Side chain replacements in a nanobody against a DUF190 protein

The target is a DUF190 domain-containing protein from the TACK group of archaea, and the sequence used here may be a single domain of it. The site is a helical surface rich in glutamate, together with neighbouring strands and a loop.

The target sequence is: MRTLDMWSLVIRIKRNDTFKGKRVHNMILDILKKGNISGATVWTGVSGYGKRGKSNFQIEGISVNMPLIIEVIDDLEKIESILPEIKEIIGDNGLVTVHKTGVV

The binder is a nanobody (VHH), which starts as: QVQLVESGGGLVQAGGSLRLSCAASGSSISSYNMGWYRQAPGKQRELVAAIMRSGTTNYGDFVKGRFTISRGNAKNTVYLQMNSLSVEDTAVYYCAAWRVPESGALEFYWGQGTQVTVSS

Backbone model:
Amino acid sequence: MRTLDMWSLVIRIKRNDTFKGKRVHNMILDILKKGNISGATVWTGVSGYGKRGKSNFQIEGISVNMPLIIEVIDDLEKIESILPEIKEIIGDNGLVTVHKTGVV
Amino acid sequence: QVQLVESGGGLVQAGGSLRLSCAASGSSISSYNMGWYRQAPGKQRELVAAIMRSGTTNYGDFVKGRFTISRGNAKNTVYLQMNSLSVEDTAVYYCAAWRVPESGALEFYWGQGTQVTVSS
Repeated sequence: MRTLDMWSLVIRIKRNDTFKGKRVHNMILDILKKGNISGATVWTGVSGYGKRGKSNFQIEGISVNMPLIIEVIDDLEKIESILPEIKEIIGDNGLVTVHKTGVV
Repeated sequence: QVQLVESGGGLVQAGGSLRLSCAASGSSISSYNMGWYRQAPGKQRELVAAIMRSGTTNYGDFVKGRFTISRGNAKNTVYLQMNSLSVEDTAVYYCAAWRVPESGALEFYWGQGTQVTVSS
């Protein structure tokens, strides 16, 4: 059985990240909608670490700045069309990855 | 690899026009999405215009029909025609080239930028 070739875009940020006074995740969702991305899934992480140190929910009891992951699967051109704006908003304060994937 | 060199910036009075050019070398721009970004002092870099490999164009909301992106593949150059300029358009303008090859690694290149200053 052949799969349909599509692309997975995964954006890893923190819940409270801001850009120009607005929540980054809301800005990202707006960019995706304007780019006619067919859908996005948002997950909340429970723990992590990276360039900006640990996200440690255990110290706070309830972490207010938890990791967020936004995943999109769509056509290459649609993903390429929104990547520059995503990269600008995130800068060095998150991780953006892409990979080719097969859809059944 | 692609190297990008912007030109055409300068001082212009409000209401005036400028045409920016971005000459590419190292690879053909026909295999890249191309775009213009700008950054004003104290502000974040923002999309001005993009032209996809397919020819599809996108513009930042603030452009409001005043700017036009085009590409000259034979000259390996991307253009931004800027009309009806206002002082809010004062910024360093950067050319960008990008694609996601089959390997999945984002290729993204910036130019050095060209200053546009709009005086009242």

Residues are numbered sequentially along each chain, not by an antibody scheme. All the structures and outcomes here are computed, and none has been measured. Each candidate is made from the best design so far and compared with it.

The first candidate is T56I, in the binder's CDR2 loop, where Thr56 only grazes target Glu77. The modelled interface is essentially unchanged, and threonine stays. Ile56 finds no lasting partner, which suggests that this position contributes little in the starting pose.

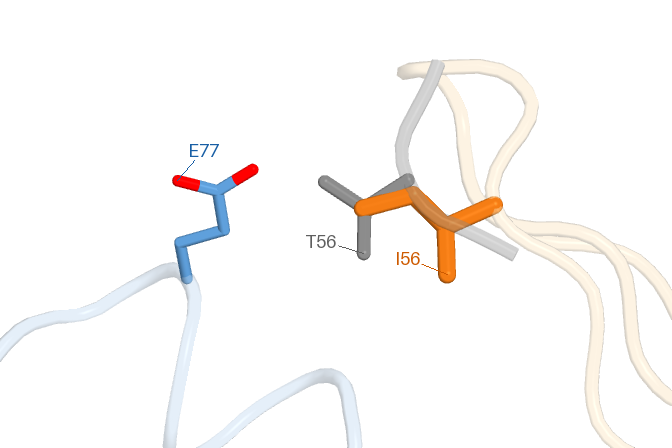
T56I beside target Glu77, with the old side chain in gray, the new one in orange and the target in blue. Only one of the repeated predictions is pictured each time, with dashes for its possible hydrogen bonds; a bond that most other predictions lack is treated as absent in the text.

N58L replaces another CDR2 residue, an asparagine that brushes target Ser81. The modelled interface improves, and Leu58 is carried forward. The leucine rests against target Glu85, probably using the carbon stretch below the glutamate's charged tip. The binder's framework also gains contacts with target Lys87 and Glu88, but these appear with T56I too, so the leucine's own contact is the likelier explanation.

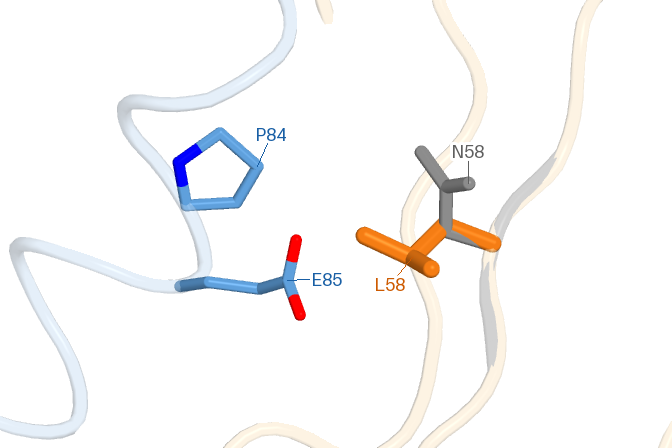
N58L with target Pro84 and Glu85, the old binder laid onto the new pose.

Next comes R53K, at a CDR2 arginine that forms a salt bridge with target Glu80. The modelled interface holds level, so arginine remains. Lys53 makes the same bridge, and either positive side chain seems to serve.

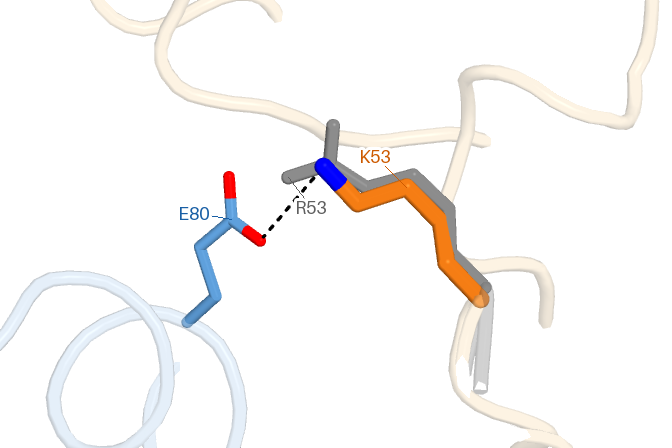
R53K beside target Glu80.

In CDR3, W98H replaces a tryptophan that hydrogen bonds to the backbone of target Glu80 and lies against Leu83 and Pro84. The modelled interface deteriorates, and the replacement is dropped. His98 keeps the bond and the same neighbours, so the contacts alone do not explain the loss. Its smaller ring may cover the helix less fully.

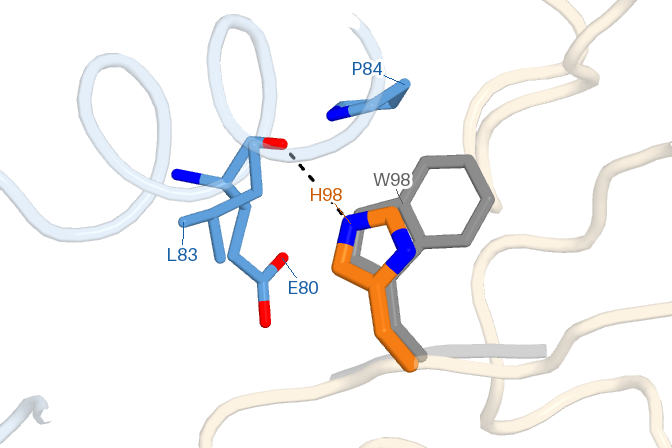
W98H with target Glu80, Leu83 and Pro84.

P101L changes a CDR3 proline in marginal contact with target Trp7. Here the modelled interface improves, and Leu101 joins Leu58 in the best design so far. The leucine hardly reaches Trp7 either, but the pose shifts: binder Tyr37 moves from target Pro84 and Glu88 to Glu85, binder Gln44 moves from target Phe19 to Met27, and binder Arg45 meets target Glu88. No local contact explains the gain, though removing proline's rigid ring may let the loop settle differently.

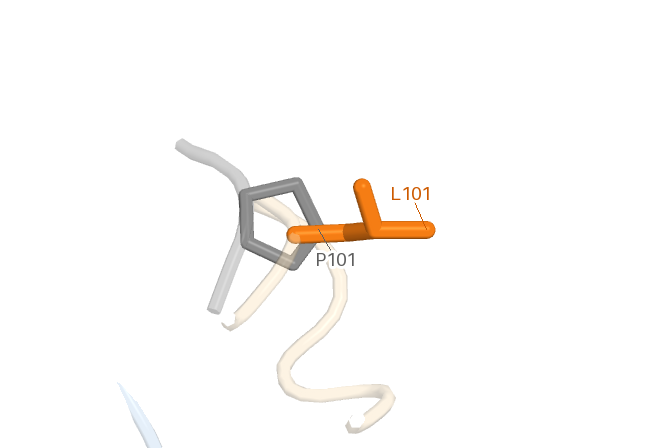
P101L, with no target residue close enough to draw.

V100Y alters a CDR3 valine that sits among target Trp7, Leu76, Glu80 and Val98, with its backbone hydrogen bonded to Glu80. The modelled interface deteriorates sharply, and valine stays. This candidate cannot be placed reliably on the target, plausibly because tyrosine is too large for the space between helix and strands.

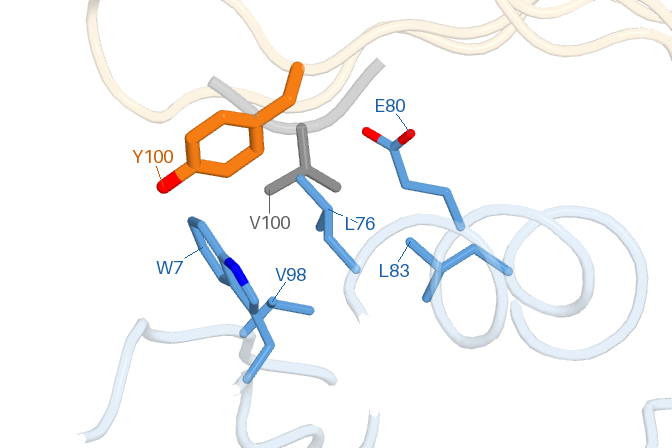
V100Y among target Trp7, Leu76, Glu80, Leu83 and Val98.

V100Q puts glutamine in place of the same valine, among the same largely nonpolar neighbours. Again the modelled interface deteriorates badly. Gln100 keeps the backbone bond and still touches target Trp7 and Val98, but loses the packing against Leu76 and Glu80. Taken with the tyrosine result, this suggests a space suited to a compact, nonpolar side chain, and Val100 is retained.

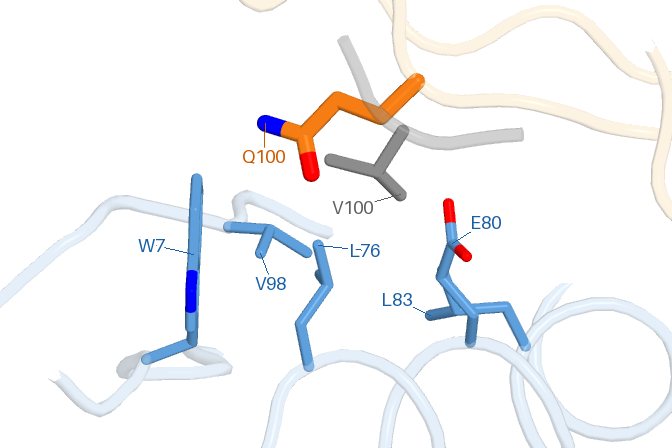
V100Q among target Trp7, Leu76, Glu80, Leu83 and Val98.

S54I/G104M changes two loops at once. Binder Ser54 in CDR2 hydrogen bonds to target Glu77, while Gly104 in CDR3 skims target Trp7 and Val98. The modelled interface deteriorates, and neither is kept. Ile54 touches Glu77 without the bond, Met104 reaches target Trp7 and His99, and binder Val100 loses contact with target Val98. The missing bond or crowding in CDR3 could be responsible.

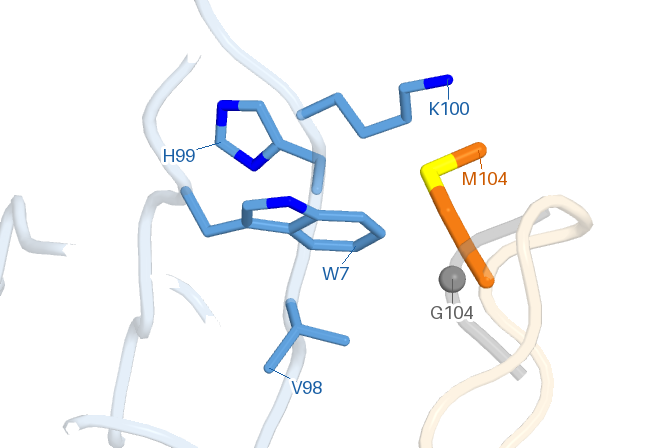
G104M with target Trp7, Val98, His99 and Lys100.

R53K/T56N revisits CDR2, where Arg53 pairs with target Glu80 and Thr56, in the current pose, hydrogen bonds to target Glu77. With this pair the modelled interface deteriorates, so it is set aside. Lys53 preserves the salt bridge, but Asn56 has no stable contact, and the framework shifts back toward its earlier arrangement. Suspicion falls on Asn56, although R53K was neutral only in an earlier design and cannot be cleared.

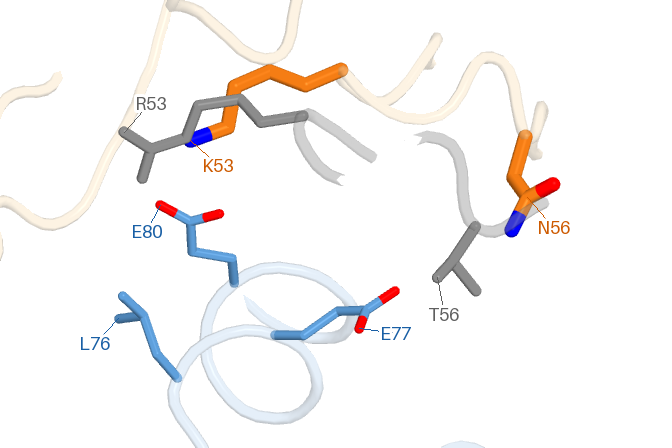
R53K/T56N near target Leu76, Glu77 and Glu80.

N33R/R53K replaces two binder residues that engage target Glu80, Asn33 of CDR1 through a hydrogen bond and Arg53 through its charge. The modelled interface deteriorates severely, and the pair is dropped. No dependable pose emerges. Extra positive charge might seem to suit an acidic helix, but a long arginine at position 33 may simply lack room.

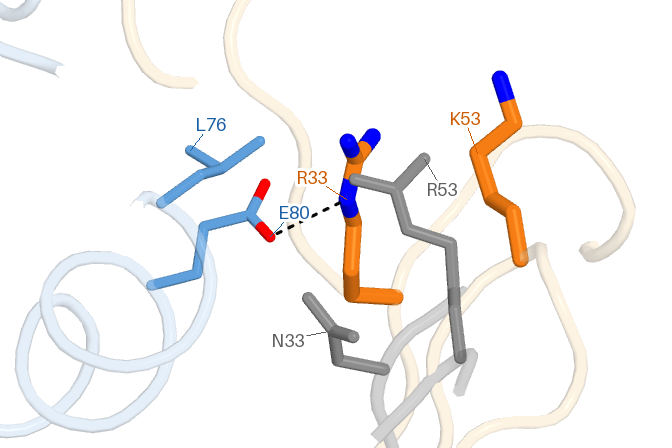
N33R/R53K near target Leu76 and Glu80.

W98I returns to the CDR3 tryptophan, which now lies against target Glu80 and Pro84 while bonding to the Glu80 backbone. The modelled interface deteriorates steeply, and Trp98 stays. Ile98 touches both residues but has no side chain donor for the bond, and binder Met52 loses contact with target Glu80 and Ser81. Histidine kept the bond and cost less, which suggests that both the donor and the broad ring matter.

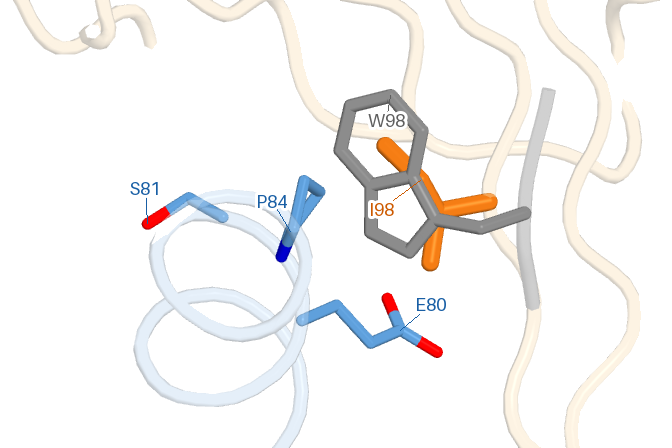
W98I with target Glu80, Ser81 and Pro84.

In N33S/L58E, the outgoing asparagine bonds to target Glu80, and the leucine by now only brushes target Ser81. The modelled interface deteriorates, leaving the best design so far as it is. Ser33 keeps a bond to Glu80 and Glu58 adds one to Ser81, but binder Arg45 loses a salt bridge with target Glu88. Bringing another negative charge to this acidic helix may outweigh the new bond, though the serine could contribute too.

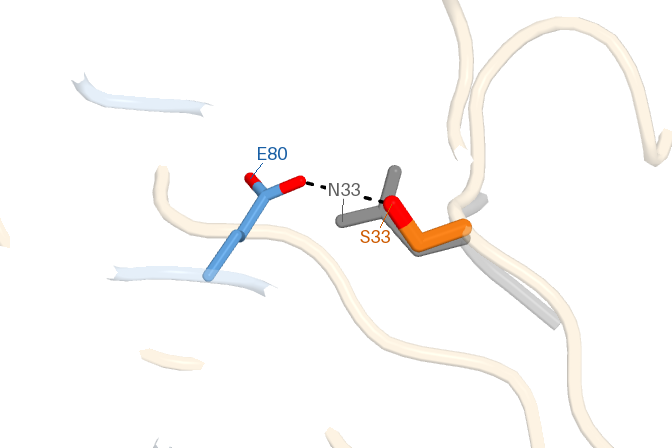
N33S beside target Glu80.

S54Y/W98R replaces the serine that bonds to target Glu77 and the tryptophan that covers target Glu80 and Pro84. The modelled interface deteriorates greatly, and both replacements are discarded. There is no trustworthy pose to inspect. Losing Trp98 could be enough, judging by the single replacements there, but the bulky tyrosine may add to the damage.

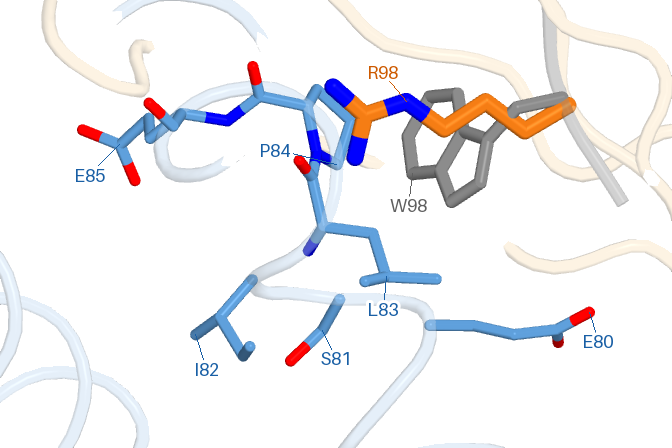
W98R laid onto the earlier design's pose, with target residues Glu80 through Glu85.

W98I/E102M changes that tryptophan along with CDR3 Glu102, which forms a salt bridge with target Lys100. Once more the modelled interface deteriorates sharply, and the candidate is dropped. Its placement on the target is uncertain. Because W98I alone is already very costly, this says little about methionine at position 102.

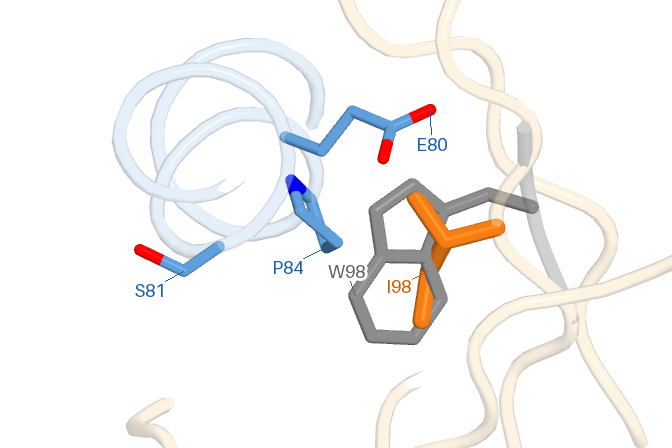
W98I laid onto the earlier design's pose, with target Glu80, Ser81 and Pro84.

M52K concerns a CDR2 methionine that stretches across target Glu77, Glu80 and Ser81. The modelled interface deteriorates heavily, so methionine stays. No reliable pose is found, despite the nearby glutamates that could attract a lysine. Perhaps the position is too enclosed for a charged group, which must shed water to enter.

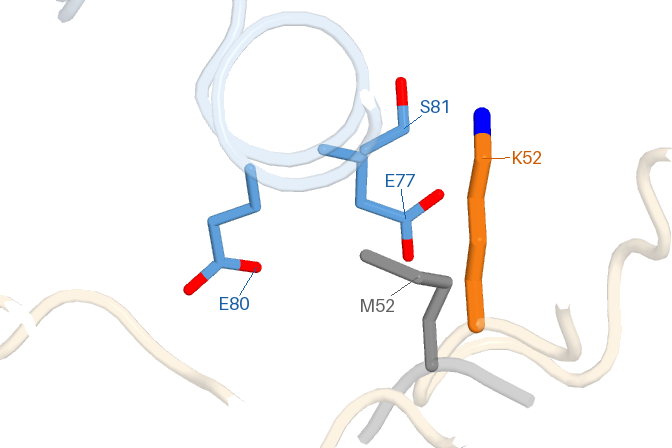
M52K with target Glu77, Glu80 and Ser81.

M52E tries the opposite charge in place of the same methionine, facing the same patch of helix. The modelled interface deteriorates sharply here too, and Met52 is kept. The pose is again unresolved. Repulsion from the target's glutamates may play a part, but since both charges fare poorly, the simpler inference is that this spot needs uncharged packing.

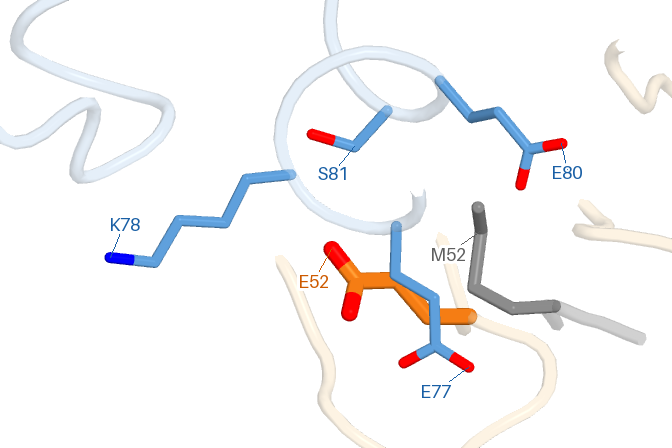
M52E with target Glu77, Lys78, Glu80 and Ser81.

N33G/E102F replaces the asparagine that hydrogen bonds to target Glu80 and the glutamate that pairs with target Lys100. The modelled interface improves, and both replacements are carried forward. Gly33 makes no persistent contact, while Phe102 lies against target Trp7 and Lys100 and forms a backbone hydrogen bond with Trp7. The pose shifts, returning binder Tyr37 to target Pro84 and Glu88, and binder Gln44 to target Phe19. Aromatic packing may more than repay the lost polar contacts, but neither replacement is tested alone.

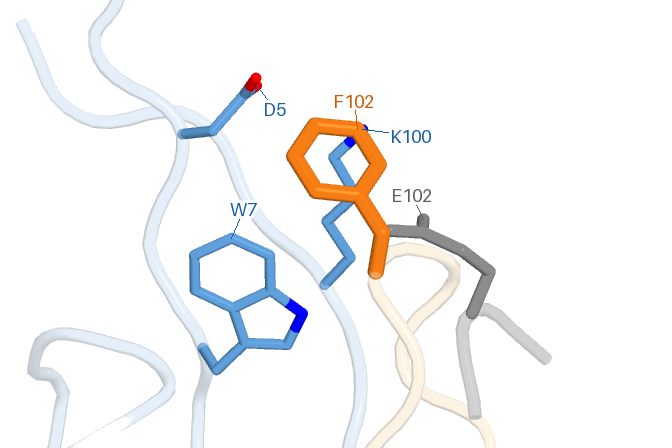
E102F with target Asp5, Trp7 and Lys100.

F108L changes a CDR3 phenylalanine that leans on target Lys87. The modelled interface deteriorates, and phenylalanine stays. Leu108 touches target Pro84 instead, and as the pose shifts, binder Tyr37 loses its bond to the Pro84 backbone and its contact with target Glu88. The larger, flat ring probably reaches the lysine's carbon chain more easily.

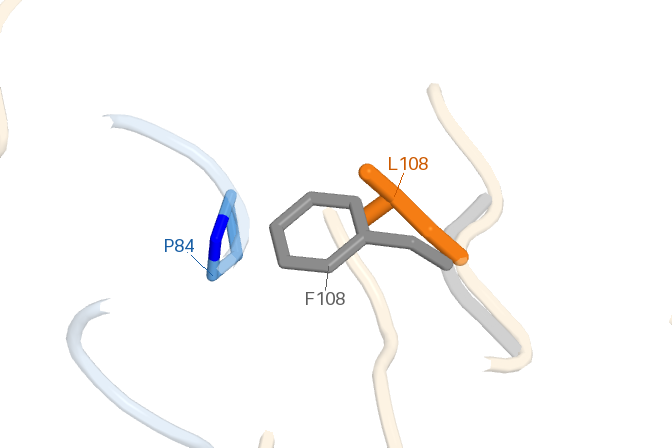
F108L with target Pro84, the old binder laid onto the new pose.

The best design overall carries N33G/N58L/P101L/E102F. Its modelled interface improves greatly on the start and is predicted with confidence.

Its sequence is: QVQLVESGGGLVQAGGSLRLSCAASGSSISSYGMGWYRQAPGKQRELVAAIMRSGTTLYGDFVKGRFTISRGNAKNTVYLQMNSLSVEDTAVYYCAAWRVLFSGALEFYWGQGTQVTVSS

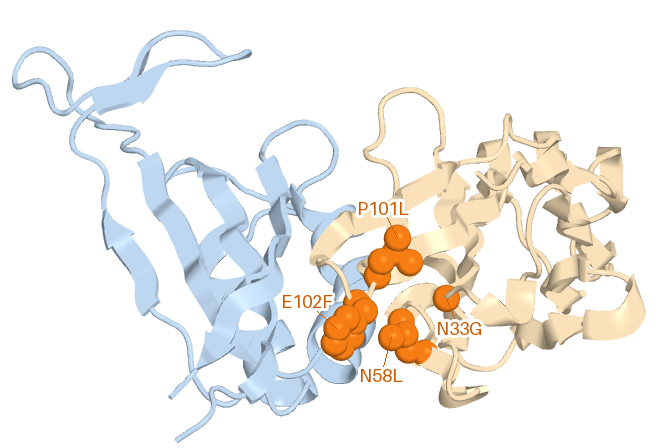
The whole final complex, with the target in pale blue, the binder in pale orange and the side chains that differ from the start as orange spheres.

Against this target, the predictions favor a binder that covers the helix with closely fitting, mostly nonpolar side chains. The most sensitive binder positions are Trp98, with a broad ring over target Leu83 and Pro84 and a donor for the Glu80 backbone; compact Val100, beside target Leu76; and uncharged Met52, against target Ser81. Around them, the favored design places Leu58 on target Glu85, Phe108 on target Lys87, and a positive residue at 53 by target Glu80. It also has leucine rather than proline at 101, and Gly33 together with an aromatic Phe102 that reaches target Trp7. The binder's framework residues Tyr37, Leu47 and Trp110 extend the contact along the helix.

The predictions argue against either charge at binder position 52, bulky or polar side chains at 100, and giving up the large rings at 98 and 108. Arginine at 33, glutamate at 58 and larger residues at 54 also look unfavorable, although that evidence comes only from paired replacements. Acidic as this site is, the modelled interface appears to gain more from fit than from added charge.